Mutating a minibinder against Cyclobacterium PqqD

The target was coenzyme PQQ synthesis protein D (PqqD) from Cyclobacterium, possibly a single domain of it. Its site was a patch of strands and adjoining loops, and the binder was a helical protein of 76 residues. All structures and binding effects described here came from a prediction model, not from experiments.

Target sequence: MSSKQISRSDSYVFNEIEGDIVMMDVSNGSYATLNETGKSIWLLLENPKTISEITEALLAEYEVSKEQCEKTVNEFLKKMAEANAIVIK

Starting binder sequence: QSRAKTRERALAYLGKSPGLRRALERHLSAEELDELERRFVAEAGELADDEDPAVVARNQRLAFRLLMQVVEELRQ

Predicted starting complex, target first:
């Protein structure tokens, strides 16, 4: 998991609306809004990254423990994988 | 502007990958694609080949808002 590359899938379109990222599932039109942390992770995935690279970037941006950051990153990525929004290679 | 060129540009603002463009074309009906194009033409104005980054960003947000509207209105 930590050495694998994570990238955005082709299943969603997204853009910023009033400061938030809104993502729409291309196949069914449903959509969701990302919270601040989700937005940060999503923007980092403009290019494929490992979990370690995502975590390091967030630790540089936020005042949180490494343990809490890793937990948050893993929880977000699990949700996005279940929704088919990311690809893990 | 030809209709095919304008549709291609509207879809390109929604996403850059060929896979995403194919997914949009696969999952949107012909009516939805036509309506998205029509609204985008009406609101975007003239499109230049070498656009200012701020204009590109505006058109990307516009295309996304129009897609959401079209999907919501036509899939009731």
């Amino acid at each position: 998991m930590s050495s694998k590359q994570i990238s955005r899938s082709d299943s969603y379109v997204f853009n910023e609306i009033e400061g938030d990222i809104v993502m729409m599932d291309v196949s069914n039109g449903s959509y969701a809004t990302l919270n601040e942390t989700g937005k940060s992770i999503w923007l980092l995935l403009e290019n494929p990254k490992t979990i370690s690279e995502i975590t390091e970037a967030l630790l540089a941006e936020y005042e949180v423990s490494k343990e809490q950051c890793e937990k948050t990153v893993n929880e977000f990525l699990k949700k996005m994988a279940e929704a088919n929004a990311i690809v893990i290679k | 502007q030809s209709r095919a060129k304008t549709r291609e540009r509207a879809l390109a603002y929604l996403g850059k990958s060929p896979g995403l463009r194919r997914a949009l074309e696969r999952h949107l009906s012909a009516e939805e694609l036509d309506e998205l194009e029509r609204r985008f033409v009406a609101e975007a104005g003239e499109l230049a080949d070498d656009e200012d980054p701020a204009v590109v960003a505006r058109n990307q947000r516009l295309a996304f808002r129009l897609l959401m509207q079209v999907v919501e209105e036509l899939r009731q």

The site's strands presented the hydrophobic target residues V13, F14, I17, V22 and M24, while its loops carried D10, S11, E18, V26, S27 and N28. At the start, L20, L24 and H27 of binder helix 2 lay along target D10, V13, V26 and S27. F64, L67, M68 and V71 of binder helix 4 covered the strands. Each trial mutated the best design so far, called the parent.

Trial 1 changed L to F at positions 14 and 20, and the variant ranked far worse. Binder L14 had only grazed target V13, while L20 had rested on target D10 and V13. The model could not place the variant reliably. The rings may have been too bulky, and the starting design remained the parent.

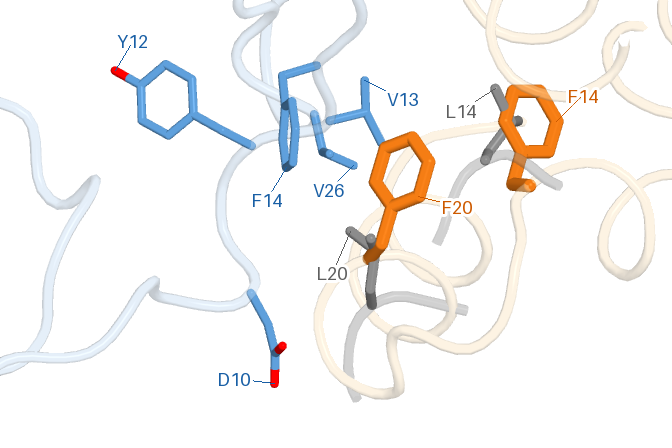
L to F at positions 14 and 20 near target D10, V13 and F14, with old side chains gray, new ones orange and target residues blue. Each close-up shows one of several predicted models, with close polar atoms joined by dashes; the description keeps to bonds found in a majority of the models.

Trial 2 combined F to W at position 64 with L to I at position 67, and predicted binding was greatly reduced. Binder F64 had spanned target V13, F14, N15, I17 and V22, and L67 had touched target M24. No dependable pose emerged, perhaps because the larger indole did not fit where the phenyl ring had. Both mutations were dropped.

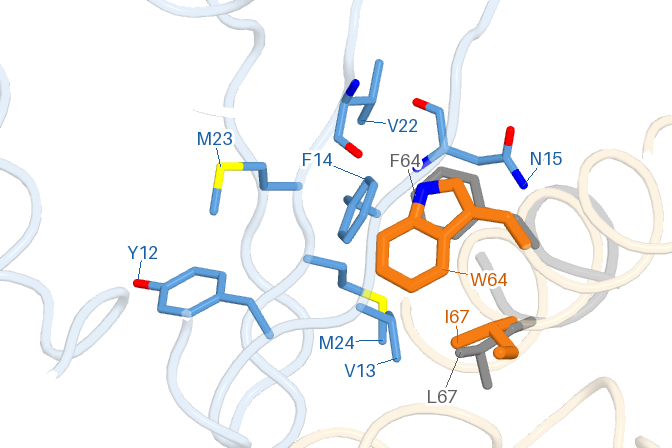
F to W at position 64 and L to I at position 67, with target V13, V22 and M24.

In trial 3, L to A at position 20 and E to D at position 32 made the design far more likely to bind, by the model. Binder A20 kept the contact with target V13 but no longer reached D10. Position 32, in helix 3, had no lasting target contact before or after. The pose shifted, and binder S17 and Q60 lost their hydrogen bonds to target D10 and N15. In exchange, binder Y13 made a backbone hydrogen bond to target N15, binder A23 met target S11, and binder R26 formed a salt bridge with target D10. The smaller side chain plausibly let helix 2 settle differently, though it was not tested alone. This variant became the parent.

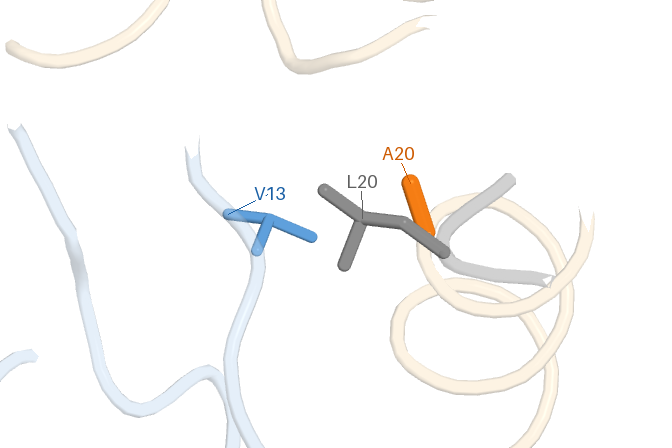
L to A at position 20 beside target V13, with the old binder overlaid on the new pose.

Trial 4 introduced Q to M at position 60 and F to L at position 64, and ranked far worse than the new parent. Binder Q60 had hydrogen-bonded to the backbone of target E16 and leaned on I17, and the reach of F64 had grown to include target M23 and M24. Methionine cannot replace that hydrogen bond and leucine covers less surface, so either could explain why the pose became uncertain.

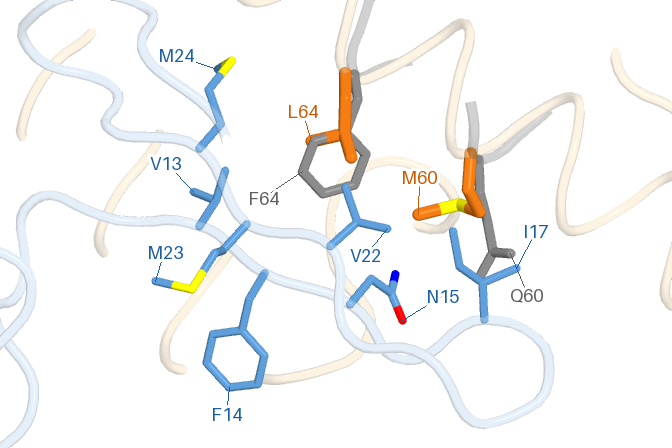
Q to M at position 60 and F to L at position 64, with target I17, V22 and M24.

Trial 5, A to W at position 20 with L to Y at position 67, greatly reduced predicted binding. Large aromatics replaced the binder side chains resting on target V13 and M24. Crowding was a plausible reason why no reliable complex appeared.

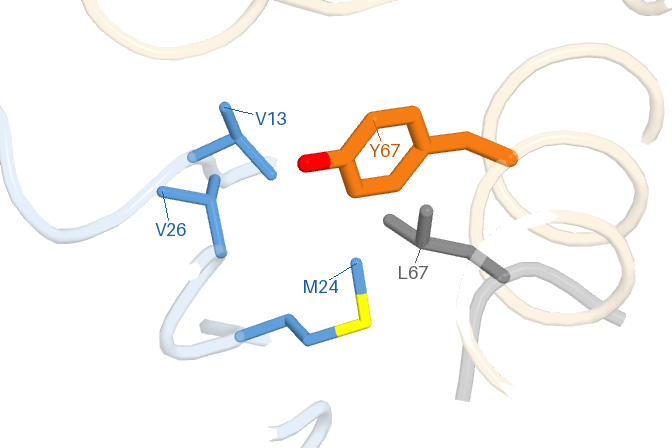
L to Y at position 67, with target V13, M24 and V26.

L to I at position 14 and A to M at position 23 made up trial 6, which ranked far worse. Binder L14 had skimmed target V13, F14 and N15, and A23 had sat against target S11. The variant found no settled pose, possibly because methionine needed more room than alanine.

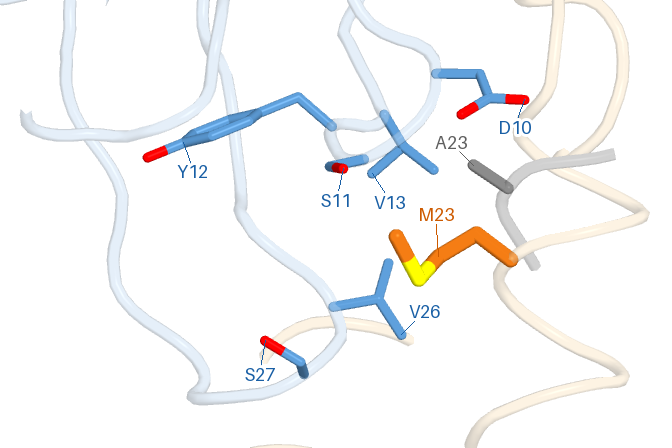
A to M at position 23, with target D10, S11 and V26.

Trial 7 paired F to M at position 64 with L to K at position 67, leaving the design much less likely to bind, by the model. It exchanged the binder's central ring for a flexible chain and put a charge where leucine had met target M24. Both changes probably weakened the hydrophobic face of helix 4, and the model gave no trustworthy placement.

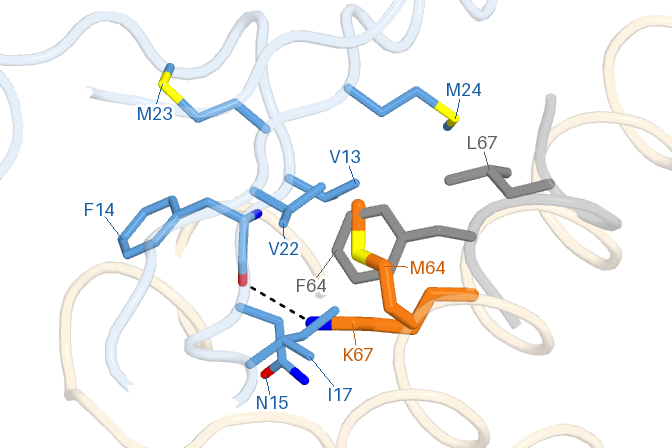
F to M at position 64 and L to K at position 67, with target V13, V22 and M24.

With A to L at position 23 and R to F at position 61, trial 8 ranked far worse. Binder R61 had lain on target I17 and formed a salt bridge with E18, which phenylalanine cannot do. Leucine also added bulk next to target S11. Either change could have caused the loss of a reliable pose.

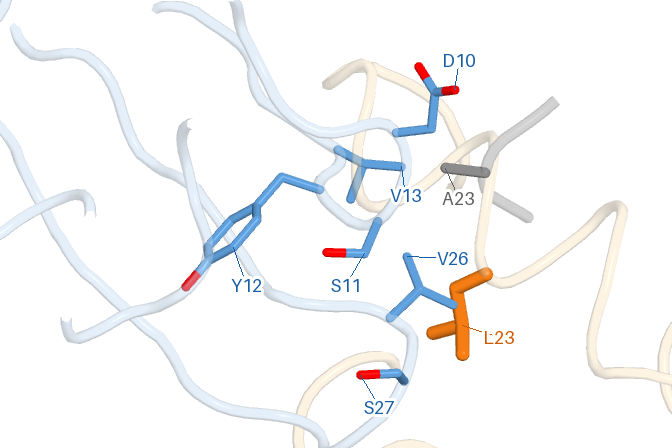
A to L at position 23 near target S11 and V26, overlaid on the parent's pose.

Trial 9 made G to E at position 15 and V to L at position 71, and predicted binding was sharply reduced. Binder G15, in a loop, had brushed target F14 and N15, while V71 had touched target N28. The pose was unresolved. The loop may have needed glycine's flexibility, or leucine may have had an unsuitable shape.

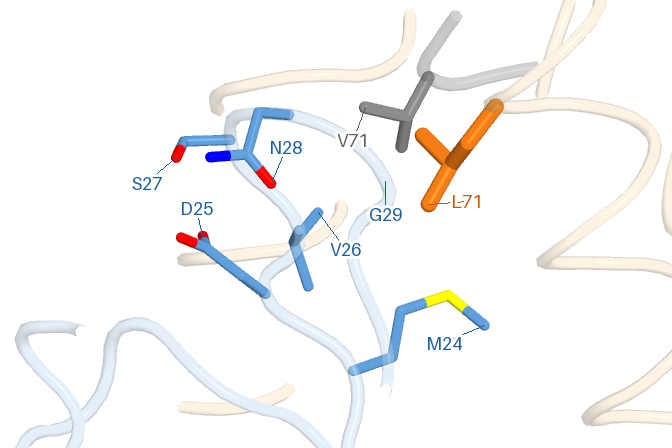
V to L at position 71, with target V26, N28 and G29.

In trial 10, A to L at position 20 and L to F at position 28 ranked far worse. This restored the original leucine over target V13 and enlarged a binder loop residue that had hardly reached target V26. No convincing pose remained, consistent with a preference for alanine at position 20, although the new ring could also have interfered.

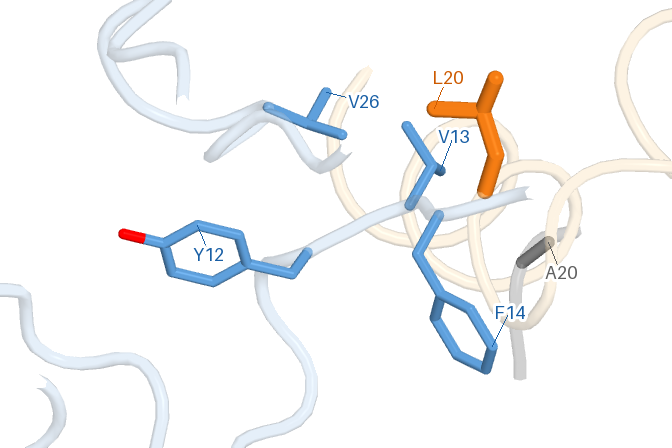
A to L at position 20 near target V13 and F14, overlaid on the parent's pose.

Trial 11 changed H to R at position 27 and A to F at position 57. By the model, the variant was far less likely to bind. Binder H27 had rested on target V26 and S27, and A57 on target E18. Both replacements were larger and may have overfilled these contacts, but without a reliable pose the cause stayed open.

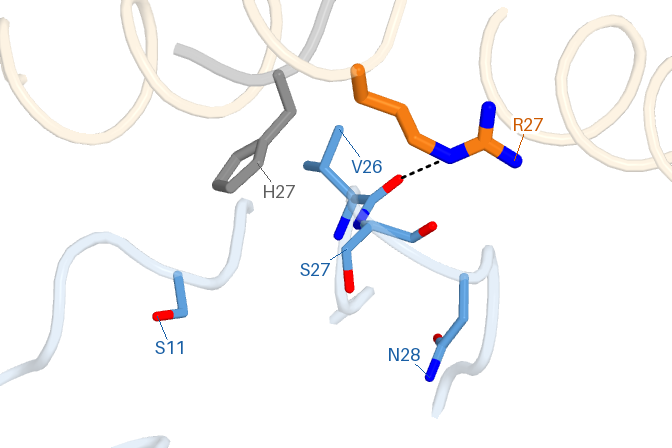
H to R at position 27, with target V26 and S27.

L to I at position 14 returned in trial 12 alongside A to V at position 20, and the pair ranked far worse. The model again could not place the binder. Even valine may have been awkward against target V13, but isoleucine at binder position 14 was shared with trial 6 and might have accounted for both results.

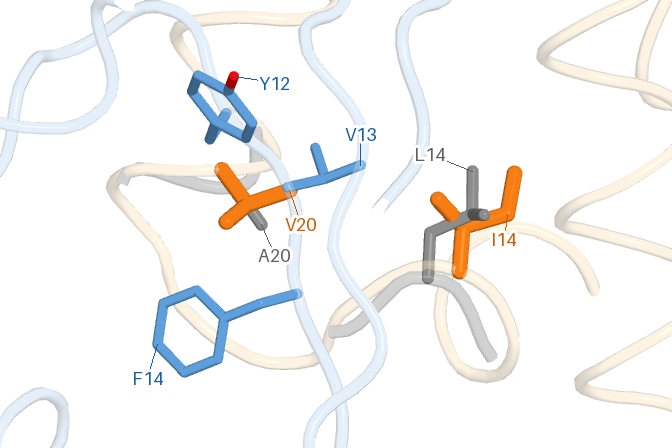
L to I at position 14 and A to V at position 20 near target V13 and F14, overlaid on the parent's pose.

Trial 13 tested A to G at position 23 with F to I at position 64, and predicted binding was much reduced. Glycine removed the methyl group facing target S11 and tends to loosen helices, while isoleucine lacks the flat ring that had covered the target strands. No dependable complex emerged, and the trial 3 design was still the parent.

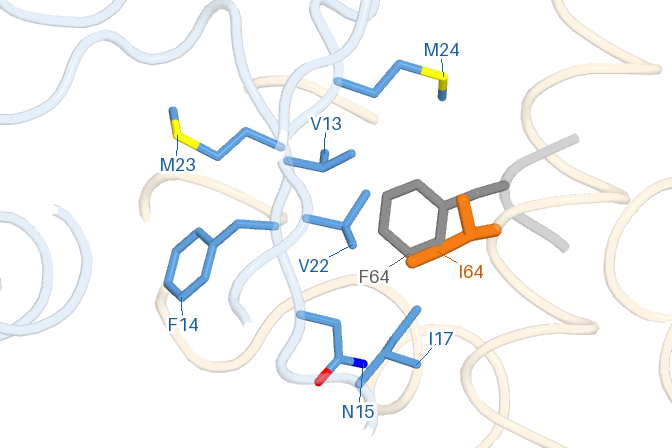
F to I at position 64, with target V13, I17, V22 and M24.

Trial 14 brought E to R at position 8 and M to R at position 68, and the design ranked better. Binder position 8 made no persistent target contact in either form. R68 lay against target M24 as methionine had, presumably through its aliphatic stem. The contacts did not explain the gain, though added positive charge might have suited an acidic target. Both mutations were carried forward.

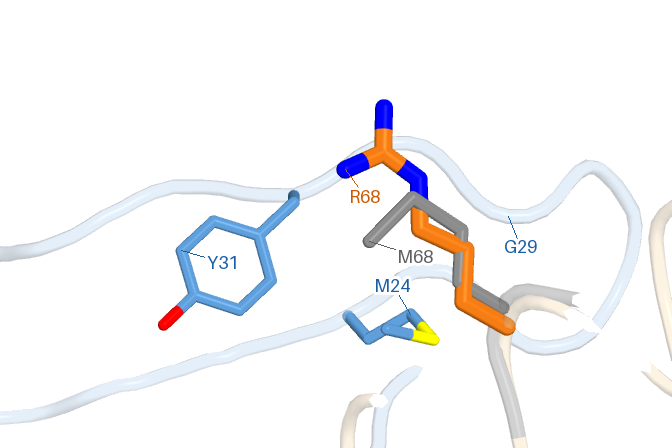
M to R at position 68, with target M24, G29 and Y31.

In trial 15, R to H at position 26 and F to L at position 64 greatly reduced predicted binding. Binder H26 lost the salt bridge to target D10 and made no stable replacement contact. L64 kept target V22 and M24 but gave up V13, F14, N15, I17 and M23. Binder A23 gained target V26, which was apparently little compensation for the lost charge pair and packing.

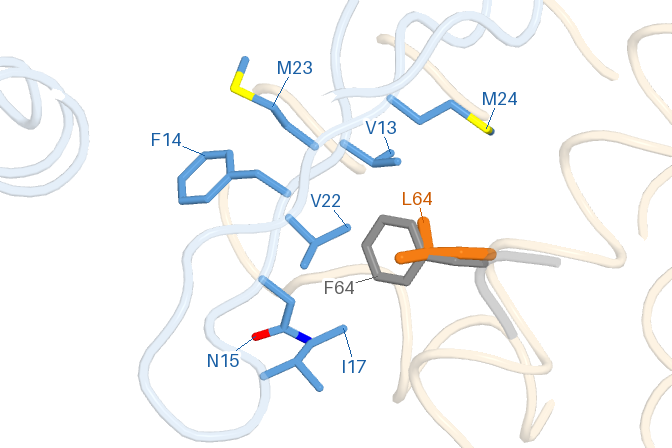
F to L at position 64, with target V13, F14, I17, V22 and M24.

Trial 16, R to Y at position 22 with L to E at position 67, ranked far worse. In the parent, binder R22 had also formed a salt bridge with target D10. Tyrosine could not maintain it, and glutamate put a charge against hydrophobic target M24. Either might explain the absence of a credible pose.

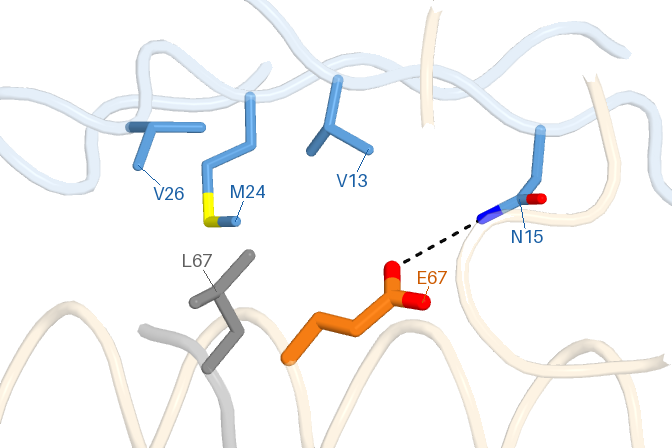
L to E at position 67, with target V13, M24 and V26.

D to S at position 50 and V to I at position 71 improved predicted binding in trial 17. Binder position 50, in a loop, had no sustained target contact either way. I71 kept valine's contacts with target V26 and N28 and extended to G29, while binder A23 picked up target V26. The extra methyl group may have filled space beside this target loop, although removing a negative charge could also have helped. The variant became the parent.

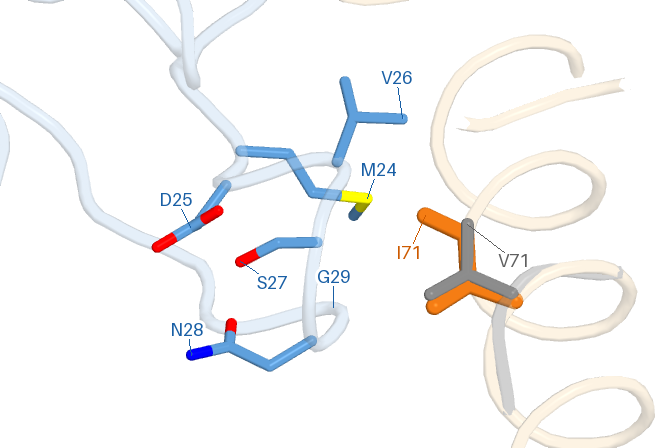
V to I at position 71, with target V26, N28 and G29.

Trial 18 combined A to Q at position 20 with L to Y at position 28, and ranked worse. Binder Q20 kept target V13, reached F14 and hydrogen-bonded to its backbone. Binder Y28 lay against target V26 and bonded to that backbone, and binder L14 gained packing on target V13. However, binder S17 lost target F14, binder A23 lost target S11, and the salt bridge from binder R22 to target D10 broke. The new bonds apparently did not repay these losses, and the parent was kept.

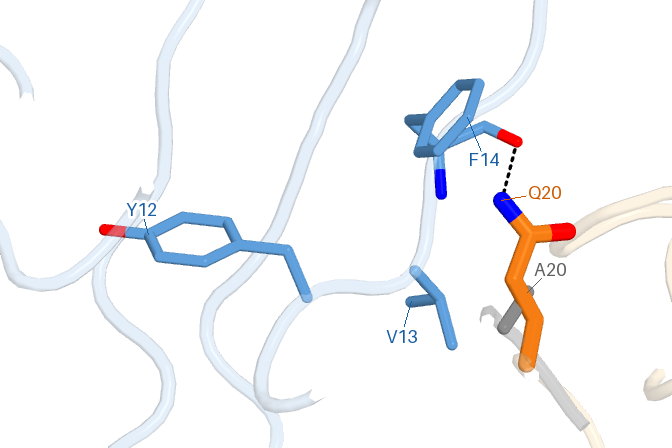
A to Q at position 20, with target Y12, V13 and F14.

After L to W at position 14 and R to H at position 68, the trial 19 variant was far less likely to bind, by the model. Binder L14 had shared a backbone-to-backbone hydrogen bond with target F14, whereas W14 rested on target V13 instead. Binder H68 kept target M24 and added G29, but binder F64 lost target I17. Tryptophan may have displaced the backbone, though histidine's part could not be separated.

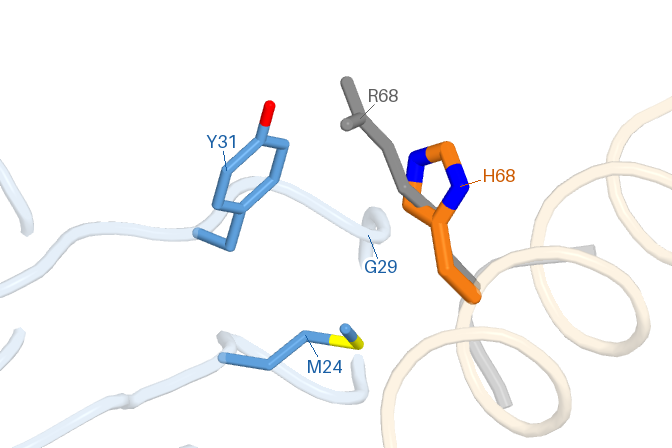
R to H at position 68, with target M24, G29 and Y31.

The best design overall came from trial 17. It ranked far better than the start and had a confidently predicted interface. It carried E to R at position 8, L to A at 20, E to D at 32, D to S at 50, M to R at 68 and V to I at 71.

Final binder sequence: QSRAKTRRRALAYLGKSPGARRALERHLSAEDLDELERRFVAEAGELADSEDPAVVARNQRLAFRLLRQVIEELRQ

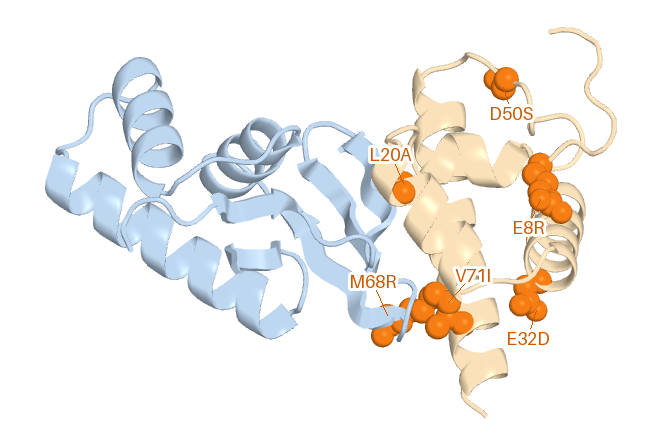
The final complex, with the target pale blue, the binder pale orange and side chains differing from the start as orange spheres.

Because mutations came in pairs, preferences at single positions remained inferences. On helix 4, the predictions favored F64 spread over the target's hydrophobic strands, L67 and the long side chain of R68 against target M24, and I71 beside the target loop from V26 to G29. On helix 2, they favored small alanines at positions 20 and 23, facing target V13, S11 and V26, with L24 and H27 also covering target V26. Polar contacts framed this core. Binder R22 and R61 paired with target D10 and E18, binder Q60 and R75 bonded to the backbones of target E16 and S27, and binder Y13 and L14 made backbone hydrogen bonds with target N15 and F14. The predictions argued against replacing binder F64, L67 or L14, enlarging either alanine, or giving up the arginines that faced the target's acidic residues.